User: A cysteine, set in a loop between a glycine and a serine, is the most distinctive residue of the site on this target, a fibronectin type III domain of human cardiac myosin-binding protein C. The binder is a nanobody, numbered sequentially rather than by an antibody scheme.

The target sequence is EPTHLAVEDVSDTTVSLKWRPPERVGAGGLDGYSVEYCPEGCSEWVAALQGLTEHTSILVKDLPTGARLLFRVRAHNMAGPGAPVTTTEPVTVQEI

The starting nanobody is QVQLVETGGGLVQPGGSLRLSCAASGFTSSPLYMGWARQVPGKGLEWVSYIFSGGNTYYQDSVKGRFTISRDNAKSTVYLQMNSLKPEDTAVYYCATAHFPYGYYYPEPSWGQGTQVTVSS

Predicted structure:
């Protein structure tokens, strides 16, 4: 799984995330990362982007102001998605 | 292209009720969330309530217990039932959503034109 998932910045409608690659990448190398978010207490995760990013950072846009969200990141290789890393505390979408 | 049309605003006495509707069209994929924000006179825009694609609902503290958000996926319509209205609820209410356009990695926001709600005795 990716490591050191951190929130770098928060605005009224955006959250900026950064992480590090997993220590081990399976056969065929890394295909990219998926990013999802979930309102606090949710049962279903929402895709932050349609597909994978090859970068280790993302600006998640167009979030509802005031929402309390958890974020998770998974690395993907040709064997499929790996285990996620999840933010430990909900992030409030509101500029301080 | 996504279009959002709000209806249901108007003038109501304190303690009264209104039901806002937002009819959406033009989505190429399911919206990530739909909801309502309001522009209160002399203040900035603030979110009121939203419903996420998985069904979770959120409410601003000042409206919890008085407002209920719901949706009808068959009609692509979201509703805001507003009960026990107070003068401080006076605002222009905007419907808002985000969705993925076909072939795009990032979502795009859409906003309606707004409907006026006035709570005054």
């Amino acid at each position: 799984e990716p490591t050191h998932l951190a929130v770098e910045d928060v605005s009224d409608t955006t959250v900026s995330l950064k992480w590090r690659p997993p220590e081990r990448v399976g056969a065929g190398g890394l295909d990219g990362y998926s990013v999802e978010y979930c309102p606090e207490g949710c049962s279903e995760w929402v895709a932050a982007l349609q597909g994978l990013t090859e970068h280790t950072s993302i600006l998640v846009k167009d979030l509802p102001t005031g929402a309390r969200l958890l974020f998770r990141v998974r690395a993907h290789n040709m064997a499929g998605p790996g285990a996620p890393v999840t933010t430990t505390e909900p992030v409030t979408v509101q500029e301080i | 292209q996504v279009q959002l049309v709000e209806t249901g605003g108007g003038l109501v006495q304190p303690g009264g009720s209104l039901r806002l509707s937002c009819a959406a069209s033009g989505f190429t994929s399911s919206p990530l969330y739909m909801g309502w924000a309001r522009q209160v006179p002399g203040k900035g825009l603030e979110w009121v309530s939203y419903i996420f694609s998985g069904g979770n609902t959120y409410y601003q503290d000042s409206v919890k217990g008085r407002f209920t958000i719901s949706r009808d996926n068959a009609k692509s319509t979201v509703y805001l039932q507003m009960n026990s209205l107070k003068p401080e609820d006076t605002a222009v209410y905007y419907c808002a959503t985000a969705h993925f356009p076909y072939g795009y990695y990032y979502p795009e926001p859409s906003w309606g034109q707004g409907t006026q709600v006035t709570v005054s005795s």

What kind of evidence is there?

Reply: Every structure and binding change here is a computational prediction, not an observation. Each trial alters the parent sequence, meaning the best design so far. The starting nanobody has no reliably modelled position on the target.

User: Is tyrosine 106 to valine, in the binder's CDR3, a neutral substitution for binding?

Reply: No, it is predicted to be detrimental. A large aromatic side chain becomes a small branched one, but neither version docks convincingly, so contacts cannot explain this tentative result.

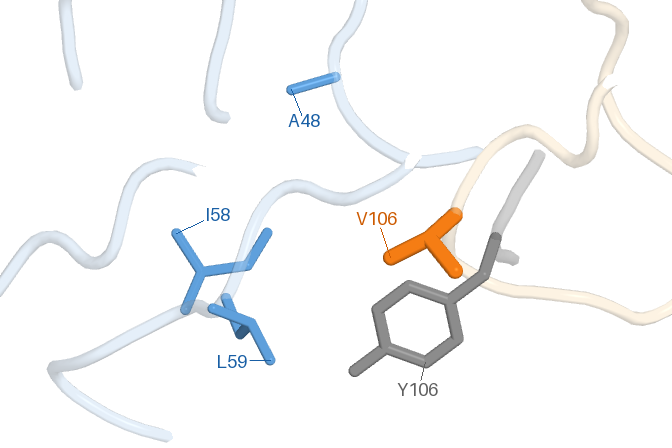
Tyrosine 106 to valine near target Ala48, Ile58 and Leu59, with the old side chain gray, the new one orange and target residues blue. These views use one predicted model apiece and draw its polar contacts as dashes; the description keeps to bonds found in a majority of the models.

User: Summarise the binding consequence of phenylalanine 52 to leucine in CDR2 with tyrosine 105 to arginine in CDR3.

Reply: Reduced binding is predicted. Both positions lose aromatic rings, but the placement stays uncertain and neither substitution can be singled out.

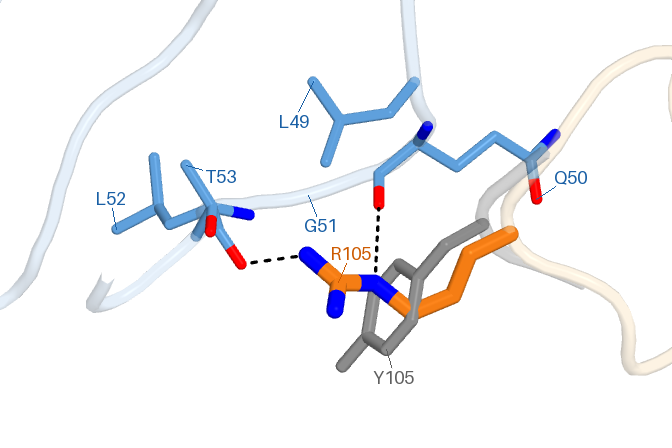
Tyrosine 105 to arginine, with target residues Leu49 through Thr53.

User: What does tyrosine 50 to methionine in CDR2, with proline 107 to arginine in CDR3, do to binding?

Reply: The pair weakens predicted binding. It removes a hydroxyl-bearing ring and a backbone constraint while adding positive charge, though without a dependable complex the cause is unclear.

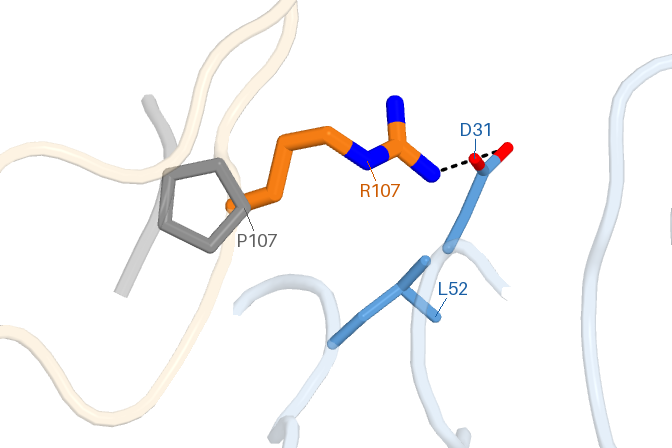
Proline 107 to arginine near target Asp31 and Leu52, with the old binder laid onto the new pose.

User: Is proline 107 to tyrosine with proline 109 to arginine a neutral change?

Reply: No, it is computed to be detrimental. Losing both prolines may loosen CDR3, but there are still no trustworthy contacts to support that inference. The starting design remains the parent sequence.

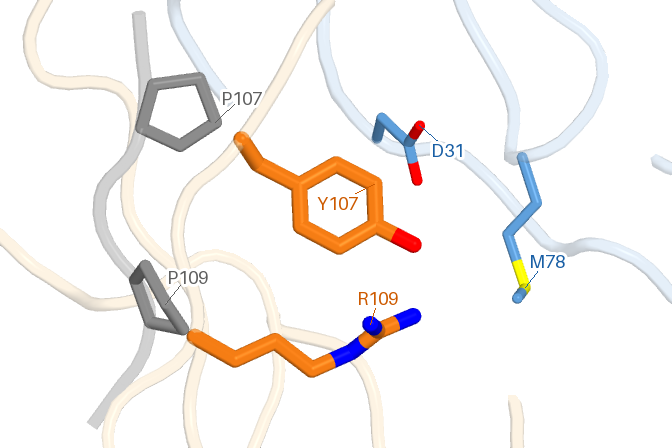
Proline 107 to tyrosine and proline 109 to arginine near target Asp31 and Met78, with the old binder laid onto the new pose.

User: Summarise the effect of serine 30 to glycine in CDR1 with glycine 54 to threonine in CDR2.

Reply: Predicted binding is enhanced, and both substitutions enter the parent sequence. The nanobody now has a credible position, with its Thr54 against the target's Cys42 and Glu44, while Gly30 makes no consistent contact. Threonine's methyl and hydroxyl plausibly suit this partly nonpolar, partly acidic loop. Gly30 could act through CDR1's shape, however, so the credit cannot be divided.

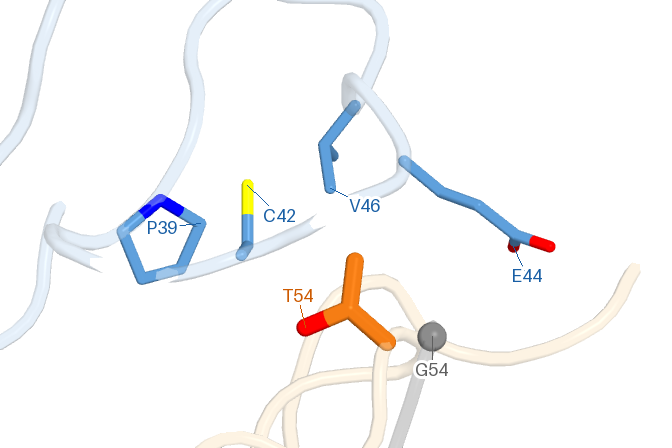
Glycine 54 to threonine, with target Pro39, Cys42, Glu44 and Val46.

User: What does proline 107 to phenylalanine do?

Reply: It sharply weakens predicted binding. The binder's Pro107 only grazes target Ala48, Lys61 and Asp62, yet with phenylalanine the docking becomes unreliable. Proline may matter for shaping CDR3, or larger side chains may not fit. Either reading agrees with the earlier variants carrying arginine or tyrosine here.

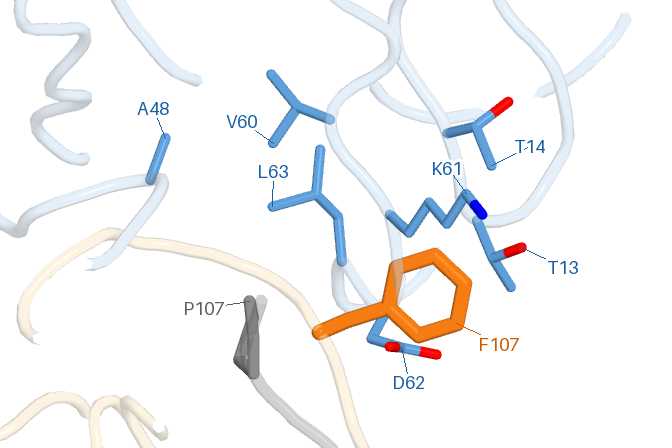
Proline 107 to phenylalanine, laid onto the parent's pose, near target Ala48, Lys61 and Asp62.

User: Is tyrosine 33 to threonine, in CDR1, neutral?

Reply: No, it is predicted to be highly detrimental. The binder's Tyr33 hydrogen-bonds to the backbone of target Asp62 and rests against Pro64. Threonine leaves no well-defined complex. It also has a hydroxyl, but is probably too short to deliver it to the same spot.

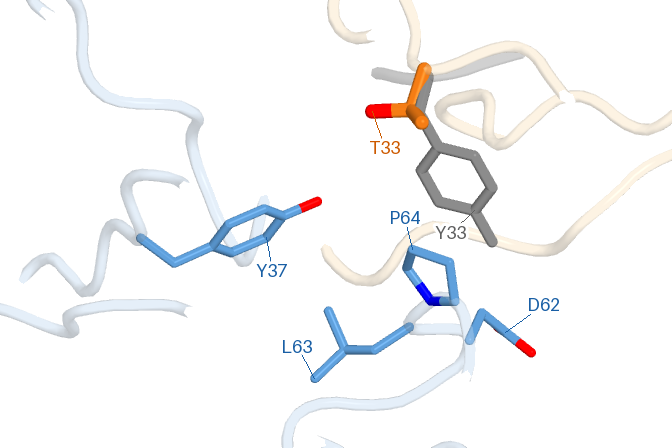
Tyrosine 33 to threonine, laid onto the parent's pose, with target Tyr37, Asp62, Leu63 and Pro64.

User: Summarise the consequence of proline 109 to isoleucine.

Reply: Greatly enhanced binding is predicted, and Ile109 joins the parent sequence. Both old and new residues lie against target Asp62, so the local contact explains little. Elsewhere, the binder's Tyr50 gains a hydrogen bond to the backbone of target Thr65, suggesting that isoleucine lets the nanobody seat better. Removing proline may not be enough, since the earlier pair with arginine here fares worse than its parent.

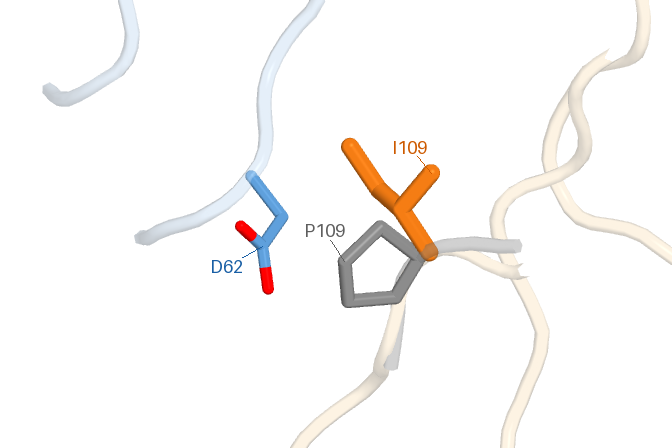
Proline 109 to isoleucine beside target Asp62.

User: What does tyrosine 58 to proline in CDR2, with phenylalanine 100 to glutamine in CDR3, do?

Reply: Together they weaken modelled binding severely. In the parent sequence, Tyr58 covers target Gly66 and Phe100 lies along target Ala47, Ala48, Leu49 and Gln50. The variant has no dependable placement. Proline could distort the binder's backbone, and polar glutamine seems ill suited to a largely nonpolar patch, but this trial cannot separate them.

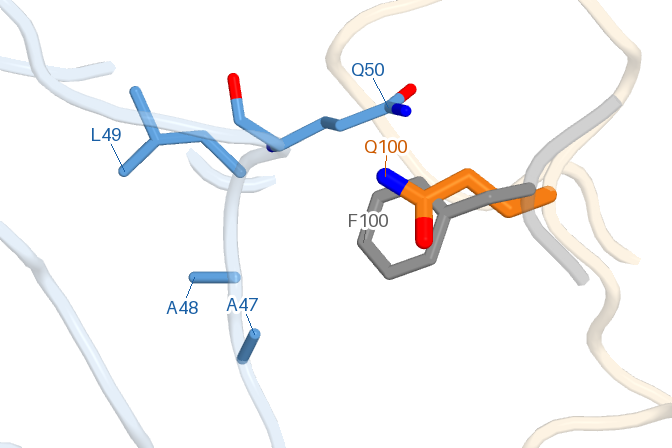
Phenylalanine 100 to glutamine, with target Ala47, Ala48, Leu49 and Gln50.

User: Is phenylalanine 52 to leucine neutral on its own?

Reply: No, the predicted loss is large. The binder's Phe52 nestles among target Tyr37, Pro39, Pro64, Ala67 and Leu69, and with leucine the docking is no longer credible. Hydrophobicity alone seems insufficient: a broad, flat ring probably fills this patch and meets its prolines better than a branched chain.

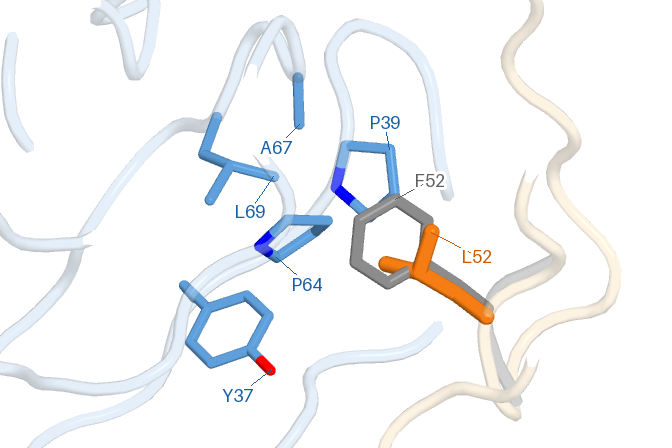
Phenylalanine 52 to leucine among target Tyr37, Pro39, Pro64, Ala67 and Leu69.

User: Summarise the effect of threonine 54 to tryptophan.

Reply: Predicted binding is much reduced. The binder's Thr54 fits against target Cys42 and Glu44, whereas tryptophan yields no reliable complex. The likely reading is that this loop has room for a small side chain but not a bulky indole.

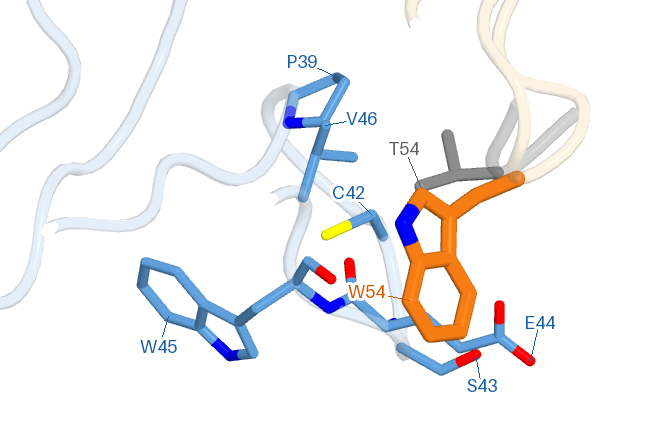
Threonine 54 to tryptophan, laid onto the parent's pose, with target Pro39 and Cys42 through Val46.

User: What does tyrosine 33 to lysine do?

Reply: It greatly weakens computed binding, leaving the placement uncertain. A positive charge near target Asp62 might look attractive, but the binder's Tyr33 bonds to that residue's backbone rather than its carboxylate. Like threonine, lysine has no ring to lay against target Pro64, which may explain both losses.

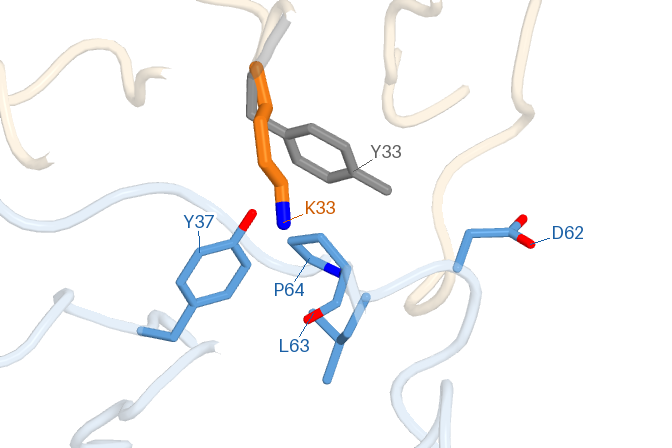
Tyrosine 33 to lysine, laid onto the parent's pose, with target Tyr37, Asp62, Leu63 and Pro64.

User: Is tyrosine 50 to asparagine neutral?

Reply: No, it is expected to be very detrimental. The binder's Tyr50 hydrogen-bonds to the backbone of target Pro64, Thr65 and Ala67, while also pressing against Pro64 and Ala67. With asparagine, no convincing arrangement emerges. Its amide can form hydrogen bonds but probably lacks the reach and surface, and the methionine tried earlier also lacks a hydroxyl-tipped ring.

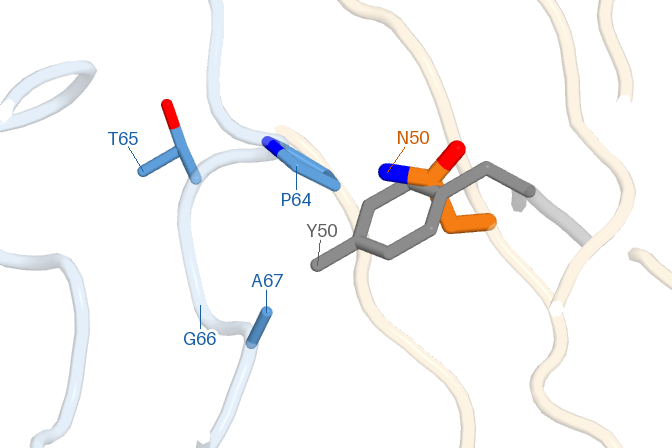
Tyrosine 50 to asparagine, with target Pro64, Thr65, Gly66 and Ala67.

User: Summarise the consequence of leucine 32 to threonine with tyrosine 33 to leucine, both in CDR1.

Reply: Predicted binding falls steeply. The parent sequence has Leu32 touching target Val46 and Tyr33 engaging target Asp62 and Pro64, while the variant cannot be placed with confidence. Given the other substitutions at position 33, losing the tyrosine could suffice, so Leu32's own importance remains unresolved.

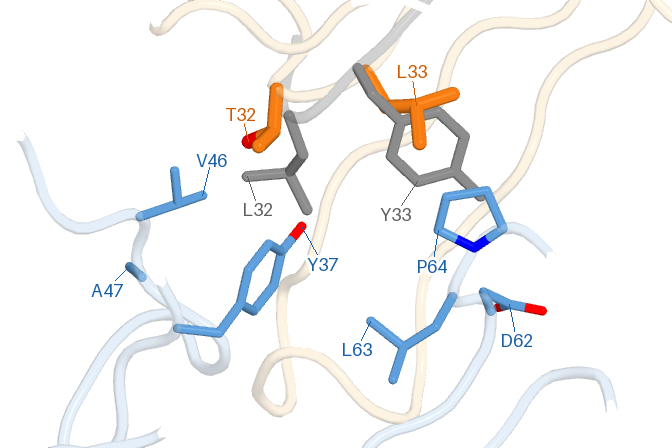
Leucine 32 to threonine and tyrosine 33 to leucine, laid onto the parent's pose, near target Val46, Asp62 and Pro64.

User: What does tyrosine 58 to tryptophan do?

Reply: It strengthens predicted binding, and Trp58 is carried into the parent sequence. Like tyrosine, it covers target Gly66, but it adds a hydrogen bond to that residue's backbone. Glycine leaves its main chain accessible, which probably suits a flat indole with an NH donor. Proline, tried here as part of a pair, offers neither feature.

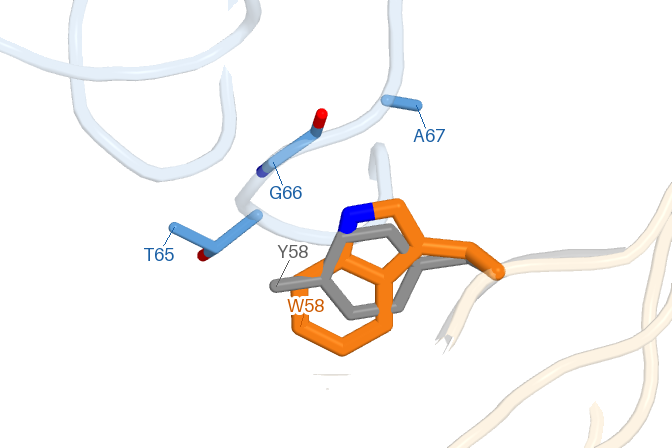
Tyrosine 58 to tryptophan, with target Thr65, Gly66 and Ala67.

User: Is phenylalanine 100 to methionine neutral?

Reply: No, it is predicted to be strongly detrimental. Met100 keeps contact with target Leu49 and Gln50 but loses Ala47 and Ala48. Although the binder's Tyr106 picks up target Ile58, its Tyr50 and Trp58 lose their hydrogen bonds to target Pro64 and Gly66 respectively, and its Tyr105 leaves target Gly51. The rigid phenyl ring seems to steady the wider interface, consistent with the loss in the pair containing glutamine here.

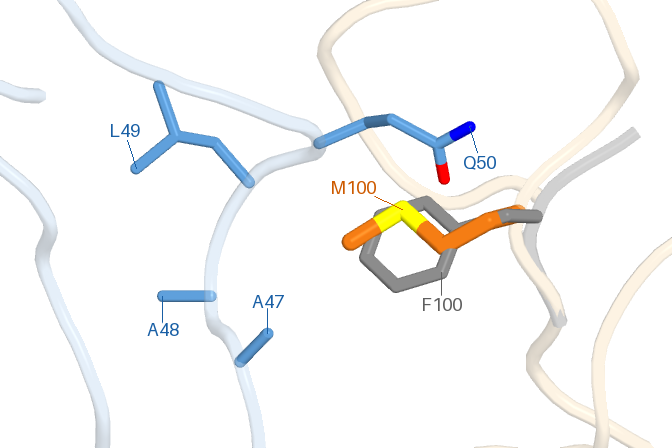
Phenylalanine 100 to methionine, with target Ala47, Ala48, Leu49 and Gln50.

User: Which design is best overall?

Reply: The one combining serine 30 to glycine, glycine 54 to threonine, tyrosine 58 to tryptophan and proline 109 to isoleucine. It is predicted to bind far better than the start, with moderate confidence in the modelled interface.

Its sequence is QVQLVETGGGLVQPGGSLRLSCAASGFTSGPLYMGWARQVPGKGLEWVSYIFSTGNTWYQDSVKGRFTISRDNAKSTVYLQMNSLKPEDTAVYYCATAHFPYGYYYPEISWGQGTQVTVSS

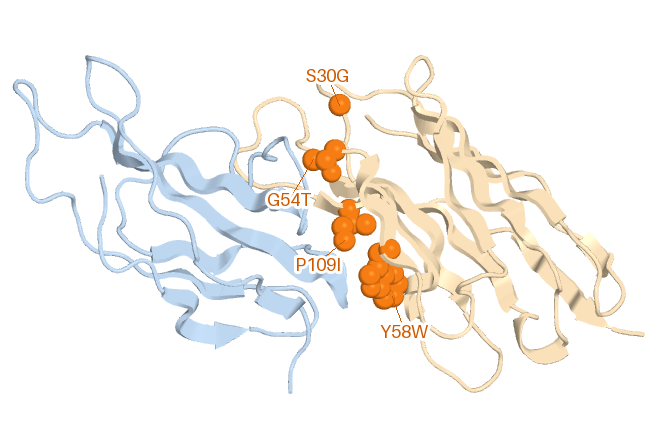
The final complex, with the target pale blue, the binder pale orange and side chains that differ from the start as orange spheres.

User: What does this target want from a binder?

Reply: The predictions favor aromatic rings over its nonpolar patches and hydrogen bonds to its backbone. Around the target's stretch from Asp62 to Leu69, that means binder tyrosines at 33 and 50, phenylalanine at 52 and tryptophan at 58. Framework Trp47 also touches target Thr65, though it is untested.

Along the target's Ala47 to Gln50, they favor phenylalanine at binder position 100. The binder's Tyr105 continues along that loop, bonding to the backbone of target Gln50, Leu52 and Thr53, and its Tyr106 meets target Leu49, although evidence for keeping these two is weaker. A small residue such as threonine suits binder position 54 beside target Cys42, with proline at 107 and isoleucine at 109 favored in CDR3.

The predictions argue against bulk at binder positions 54 and 107, and against trading the rings at 33, 50, 52 or 100 for nonaromatic side chains, even hydrophobic ones.